# Designing a minibinder against a Pseudomonas Rop-like protein

The target was a Rop-like protein from Pseudomonas.

Target sequence: MNRQAYFLEAERLSDDFAARAKAVDDYMNTAPDLADDEAYKKLCDLQSEASAAAGRWSSHCENNRSHIRSV

Starting binder: MSYEEVRDELLDLMAEALENPEKAIEEIEEFVREYFSEEEREELEEAIEALKEAAEEDPDNYRFAIGKAAERIKRILRRVFQ

Predicted starting complex, target first:
């Protein structure tokens, strides 16, 4: 993977994670009643999606960083 | 330093923060101090303080703070280097 492709993918993945993190924040700003099982499950599902996006971002950088040391 | 070079380094630091938050936060603070004026970095310091607080709790809170900070930092970079 060349340097340009590495950083383009890293930016795309960071943007995807930022979108997932925002979705959690937006949901919490609606003041859901977390004593309700369905509302709590929705929060957990949104958090899980954000965590998975973070994992994709960190894995991309970890797996490919050493391969971009050329100019 | 160009926008692309600053962006690239910050994205690497943010990705490292997902795995090793305490060290990465220190490196992010040093990077921001080097490349931003006190006025510009004021906007970033709220996001950095949120990272520090989240790092004391649990990884999911910290990762959400990283996502917010990454988007905010990219917007600030575009303003500074336009």
């Amino acid at each position: 993977m060349n340097r340009q492709a590495y950083f383009l993918e890293a930016e795309r993945l960071s943007d995807d994670f930022a979108a997932r993190a925002k979705a959690v924040d937006d949901y919490m700003n609606t003041a859901p009643d977390l004593a309700d099982d369905e509302a709590y499950k929705k929060l957990c599902d949104l958090q899980s999606e954000a965590s998975a996006a973070a994992g994709r971002w960190s894995s991309h950088c970890e797996n490919n960083r050493s391969h971009i040391r050329s100019v | 330093m160009s926008y692309e070079e600053v962006r690239d380094e910050l994205l690497d630091l943010m990705a490292e923060a997902l795995e090793n938050p305490e060290k990465a936060i220190e490196e992010i603070e040093e990077f921001v101090r080097e490349y931003f004026s006190e006025e510009e970095r004021e906007e970033l310091e709220e996001a950095i303080e949120a990272l520090k607080e989240a790092a004391e709790e649990d990884p999911d809170n910290y990762r959400f703070a990283i996502g917010k900070a990454a988007e905010r930092i990219k917007r600030i970079l575009r303003r500074v280097f336009q």

Every structure and every effect on binding described here was computed, and none was measured in an experiment.

## Trial 1: M14K + A15E + A70G

The starting design, the first template, could not be placed reliably on the target, so M14 and A15 in binder helix 1 and A70 in helix 4 had no assignable partners. Changing all three ranked lower. The placement stayed uncertain, leaving no contacts to explain why.

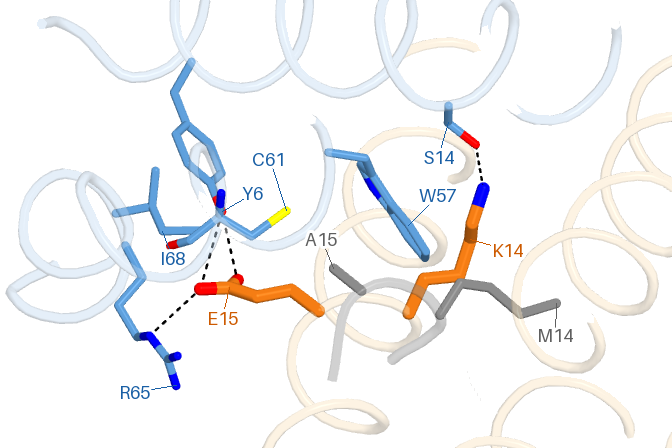
Binder A15E and M14K with target S14, W57, C61 and R65, showing old side chains in gray, new ones in orange and target residues in blue. Throughout, dashed lines are the polar contacts of just the one model drawn; some don't hold up in repeat predictions, and the text doesn't count them.

## Trial 2: E19L

Binder E19, in helix 1, likewise had no defined partner. With leucine there, predicted affinity was about the same. L19 lay against target S58 and E62, but this brought no clear benefit and the template stood.

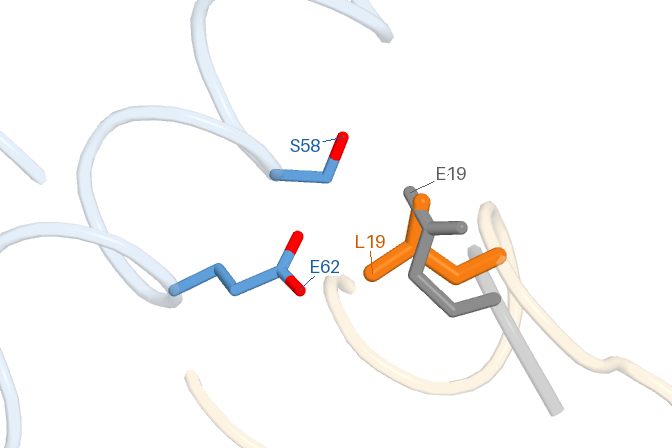
Binder E19L with target S58 and E62.

## Trial 3: D8N

This change removed the charge from binder D8, another helix 1 residue with no known contacts. The predicted effect was neutral. The binder still had no settled position, and D8 stayed.

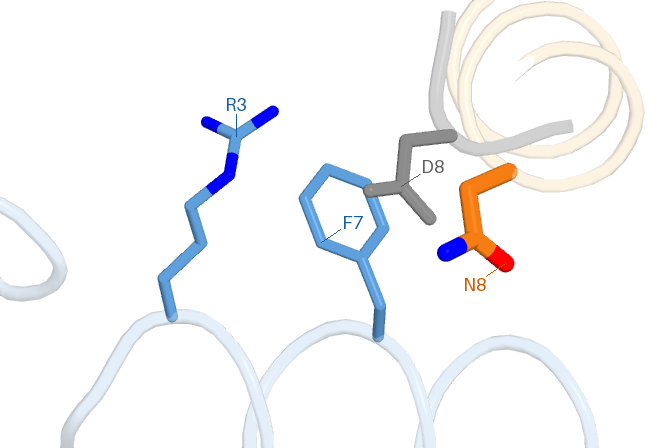
Binder D8N with target R3 and F7.

## Trial 4: K74L

Binder K74, in helix 4 of the still unplaced template, became leucine. The variant was predicted to bind better and became the template. It now had a defined pose, although L74 only grazed target S14 and D15. Such light contact hardly explains the gain; leucine may instead have steadied the binder's own helices.

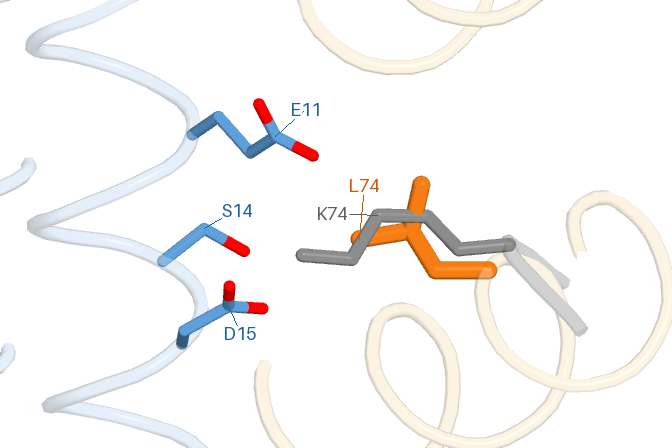
Binder K74L with target E11, S14 and D15.

## Trial 5: L11F + A15L + E71D

In the template, binder L11 rested on target F7, A10 and E11, binder A15 on target C61, and binder E71 on target A18. Enlarging the first two and shortening the third made predicted affinity far lower. The defined pose was lost. Crowding beneath helix 1 was a plausible cause, though aspartate also favors helices less than glutamate does.

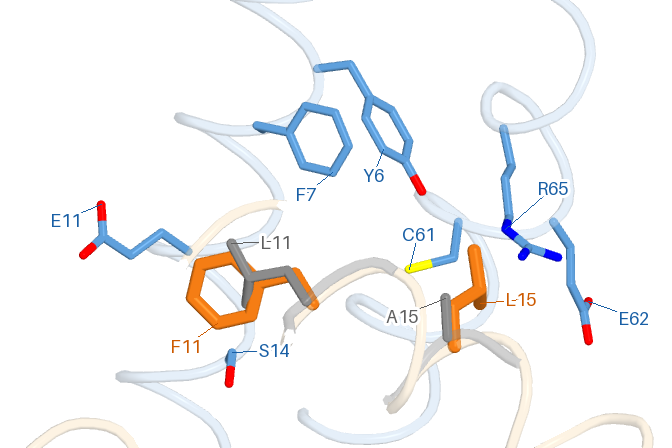
Binder L11F and A15L, laid onto the earlier pose, with target Y6, F7, E11, C61 and R65.

## Trial 6: G67A

Binder G67, in helix 4, only brushed target F17 and A18. With alanine, the design was expected to be a far stronger binder, and it became the template.

The new methyl group sat against target F17 and A54. Binder L18 reached target E62, while binder R63 met target S58 and formed a salt bridge with E62. Binder F64 left target A21, and binder K68 lost its salt bridge to target D25. Alanine probably filled a small gap and stiffened the helix, letting the binder settle differently.

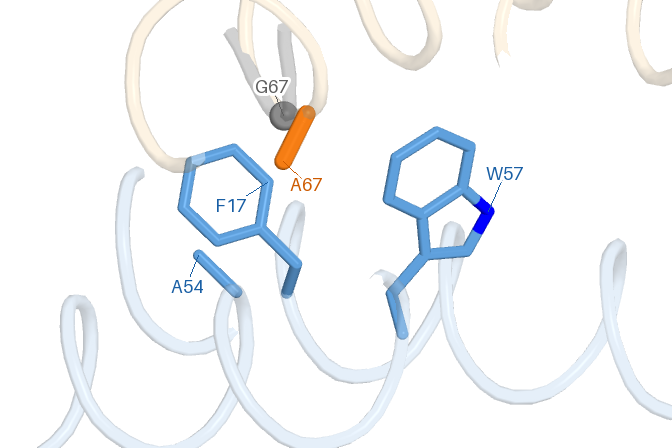
Binder G67A with target F17, A54 and W57, the old binder laid onto the new pose.

## Trial 7: A55K + I66V + A67M

Binder A55, in helix 3, had no lasting target contact, whereas I66 touched target W57 and A67 touched target F17 and A54. The triple change ranked lower.

K55 stayed clear of the target, V66 kept W57, and M67 added target S14 and W57. However, target E62 lost both its contact with binder L18 and its salt bridge with binder R63, which now touched target A54 and G55. Methionine may have been too bulky for this close approach, though it was not tested alone.

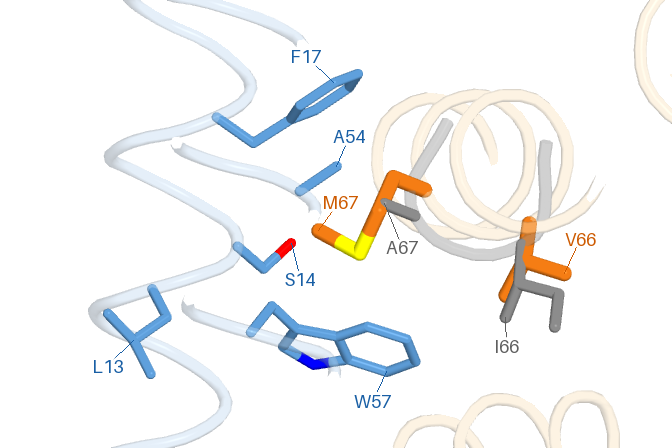
Binder A67M and I66V with target S14, F17, A54 and W57.

## Trial 8: L11E + R72K + L74Q

Binder L11 covered target F7, A10 and E11. In helix 4, R72 skimmed target D25, and L74 skimmed target E11, S14 and D15. Replacing all three was predicted to make binding far worse.

The new binder glutamate kept target F7 and A10 and hydrogen-bonded to target S14 and W57. K72 made no steady contact, Q74 remained marginal, and binder Y3 lost its hydrogen bond to target E11. Burying an acid near that target glutamate probably cost more than the new bonds repaid, and losing L74 may have contributed.

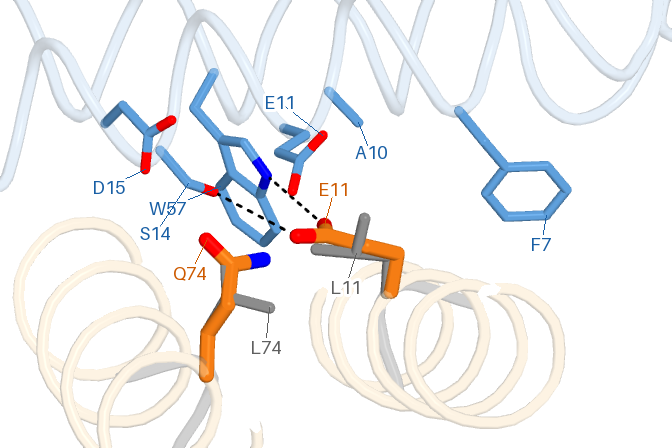
Binder L11E and L74Q with target F7, A10, E11, S14 and W57.

## Trial 9: K68M + E71A

Binder K68 and E71 both leaned on target F17, and E71 also touched target A18. The predicted effect of replacing them was positive, and both changes entered the template. M68 and A71 kept the same partners, so the gain likely came from giving this nonpolar patch uncharged neighbors, which are cheaper to remove from water.

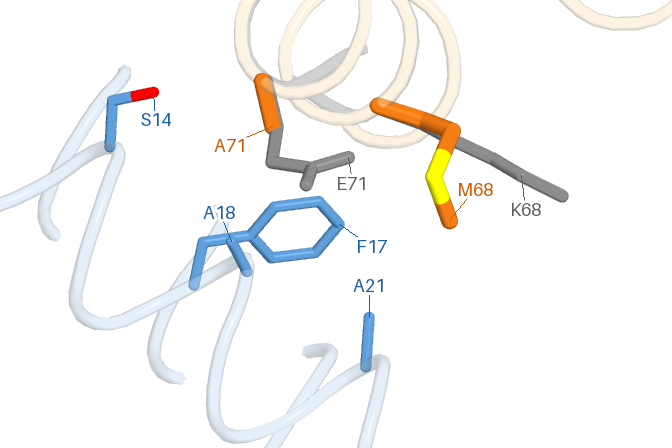
Binder E71A and K68M with target F17 and A18.

## Trial 10: D12E + F64Y + I66L

Binder D12 touched target F7 and formed a salt bridge with target R65. Binder F64 lay across target F17, A50 and S51, and I66 against target W57. The combination ranked higher and became the template.

The longer E12 paired with target R3 and touched F7 and I68, while target R65 gained binder A15 and a salt bridge with binder E16. Y64 kept the old ring's contacts and added a hydrogen bond to target Q47, and L66 stayed on W57. Binder A15 left target C61, and binder L18 left target W57. The added polar pairings may explain the gain, but no single change could be credited.

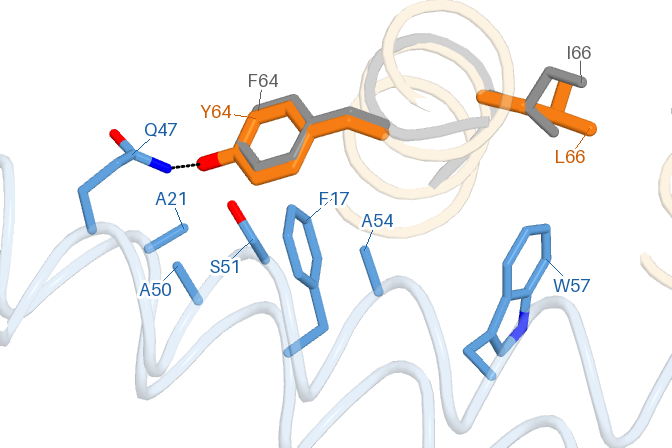
Binder F64Y and I66L with target F17, Q47, A50, S51 and W57.

## Trial 11: L66F

Binder L66, which lay against target W57, became phenylalanine. This was expected to be a weaker binder. F66 found no additional partner, and binder E16 lost its close packing with target R65. The larger, rigid ring perhaps shifted the binder slightly.

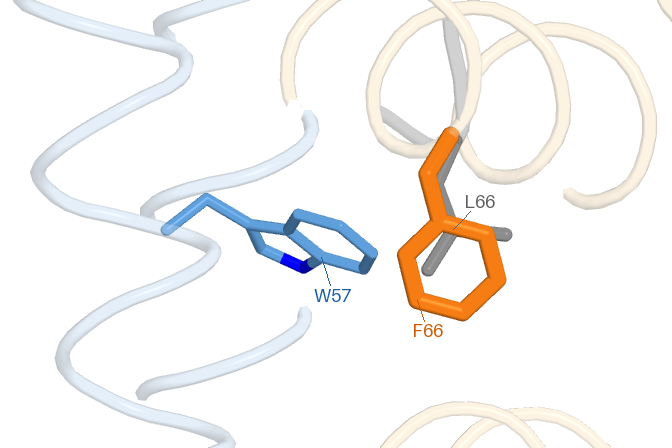
Binder L66F with target W57.

## Trial 12: D8L + Y64V + M68I

Binder D8 touched target F7, while Y64 and M68 both met target F17, with Y64 also reaching target A50, S51 and Q47. The variant ranked far lower.

It adopted a different pose: binder L8 moved to target Q47, V64 to target Y6, F7 and C61, and binder I68 to the fringes of target C61, E62 and R65. Losing the aromatic anchor, gaining a competing hydrophobic spot in helix 1, or both could have caused the move.

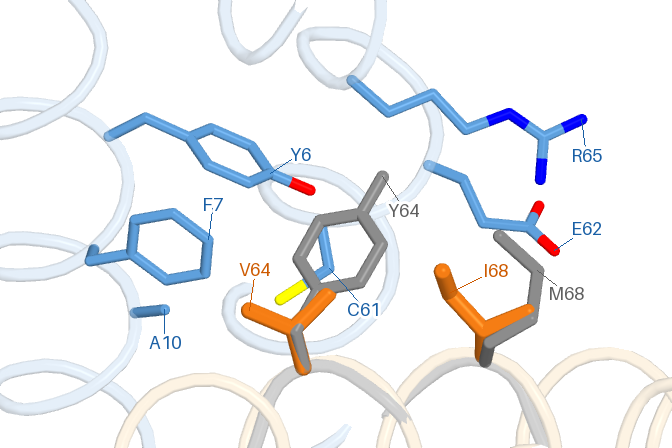
Binder Y64V and M68I with target Y6, F7, C61, E62 and R65, the old binder laid onto the new pose.

## Trial 13: L11M + A70Y

Binder L11 sat on target F7, A10 and E11, and binder A70 on target W57. With methionine and tyrosine in their places, predicted affinity was lower.

M11 traded target E11 for Y6 and C61, and Y70 added target S14. Binder D8 gained a salt bridge to target R3, but binder R7 lost its bridge to target E11, and binder E12 left target F7. The extra bulk apparently displaced helix 1.

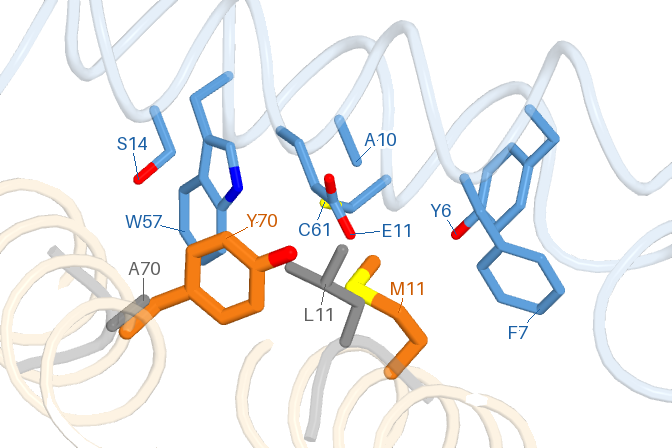
Binder L11M and A70Y with target Y6, F7, A10, S14, W57 and C61.

## Trial 14: M68V

Binder M68, resting on target F17, was shortened to valine. Predicted affinity was essentially unchanged, and methionine stayed. V68 still reached F17, and binder Y64 added target A54, suggesting that a smaller nonpolar side chain sufficed here.

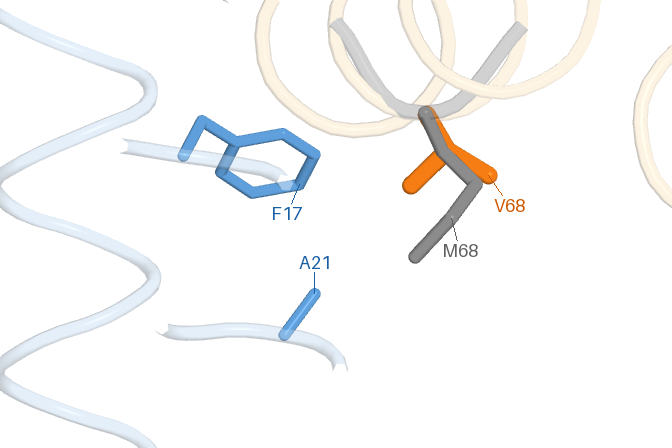
Binder M68V with target F17 and A21.

## Trial 15: E16L

Binder E16 lay against target R65 and formed a salt bridge with it. Leucine ranked about level and was not kept. L16 had no steady partner, and binder A15 also lost R65. The bridge seemed dispensable, perhaps because water competed for it or binder E19 could also pair with that arginine.

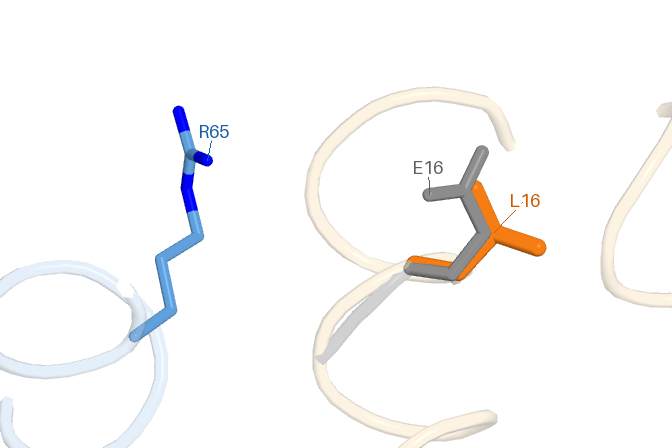
Binder E16L with target R65.

## Trial 16: E12N + M14K

Binder E12 paired with target R3 and touched target F7 and I68, while M14 lay on target W57. The double change was predicted to bind far worse.

N12 kept only F7. K14 still met W57, but binder A67 lost that contact, and target R65 lost binder A15 and its salt bridge with binder E16. Removing an acid near the target's arginines and putting a charge in a hydrophobic site could each have hurt.

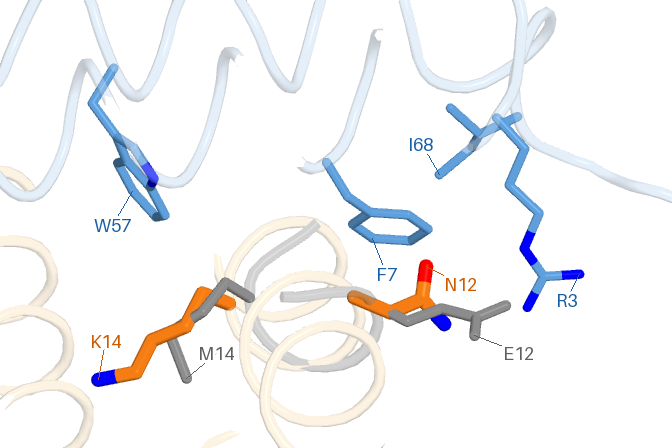
Binder E12N and M14K with target R3, F7, W57 and I68.

## Trial 17: R63K

Binder R63 touched target S58 and formed a salt bridge with target E62. The predicted effect of lysine was negligible, and arginine stayed. K63 preserved both interactions, so either long, positive side chain appeared adequate.

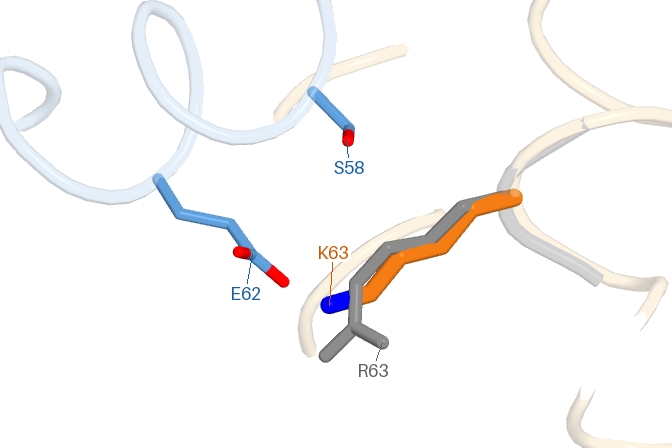
Binder R63K with target S58 and E62.

## What this target wants from a binder

The best design came from trial 10 and carried D12E + F64Y + I66L + G67A + K68M + E71A + K74L. It ranked far higher than the start, with a confidently predicted interface.

Final binder: MSYEEVRDELLELMAEALENPEKAIEEIEEFVREYFSEEEREELEEAIEALKEAAEEDPDNYRYALAMAAARILRILRRVFQ

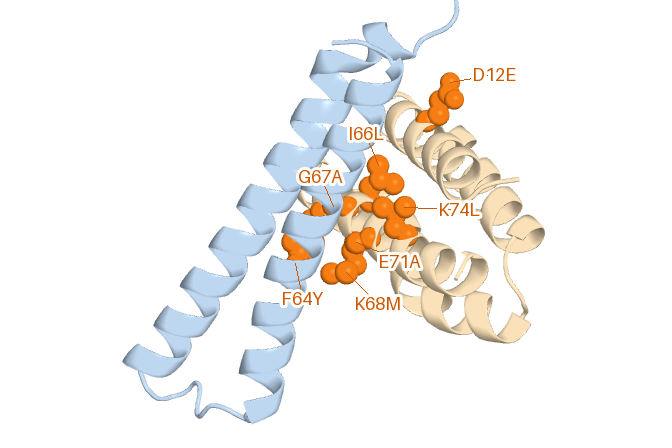
The final complex, with the target pale blue, the binder pale orange and side chains that differ from the start as orange spheres.

The predictions favored a close, nonpolar fit of binder helices 1 and 4 over target F7, F17 and W57. Alanine at binder position 67, against target F17, A54 and W57, gave the largest gain from a single change. Around it, the favored design had alanines at 70 and 71, methionine or valine at 68, and a tyrosine at 64 reaching target Q47. Binder L11 covered target F7 and A10, M14 and L66 met target W57, and leucine was preferred to lysine at 74.

Complementary charges ringed this core. Binder E12 paired with target R3, arginine or lysine at 63 with target E62, and binder R7 and R78 with target E11. Binder E16 and E19 faced target R65, though E16 was replaceable.

The predictions argued against glycine at binder position 67 and phenylalanine at 66. Less certainly, since these changes came in groups, they disfavored charges at 11 and 14, extra bulk at 11, 15, 67 and 70, and losing the acid at 12 or the ring at 64.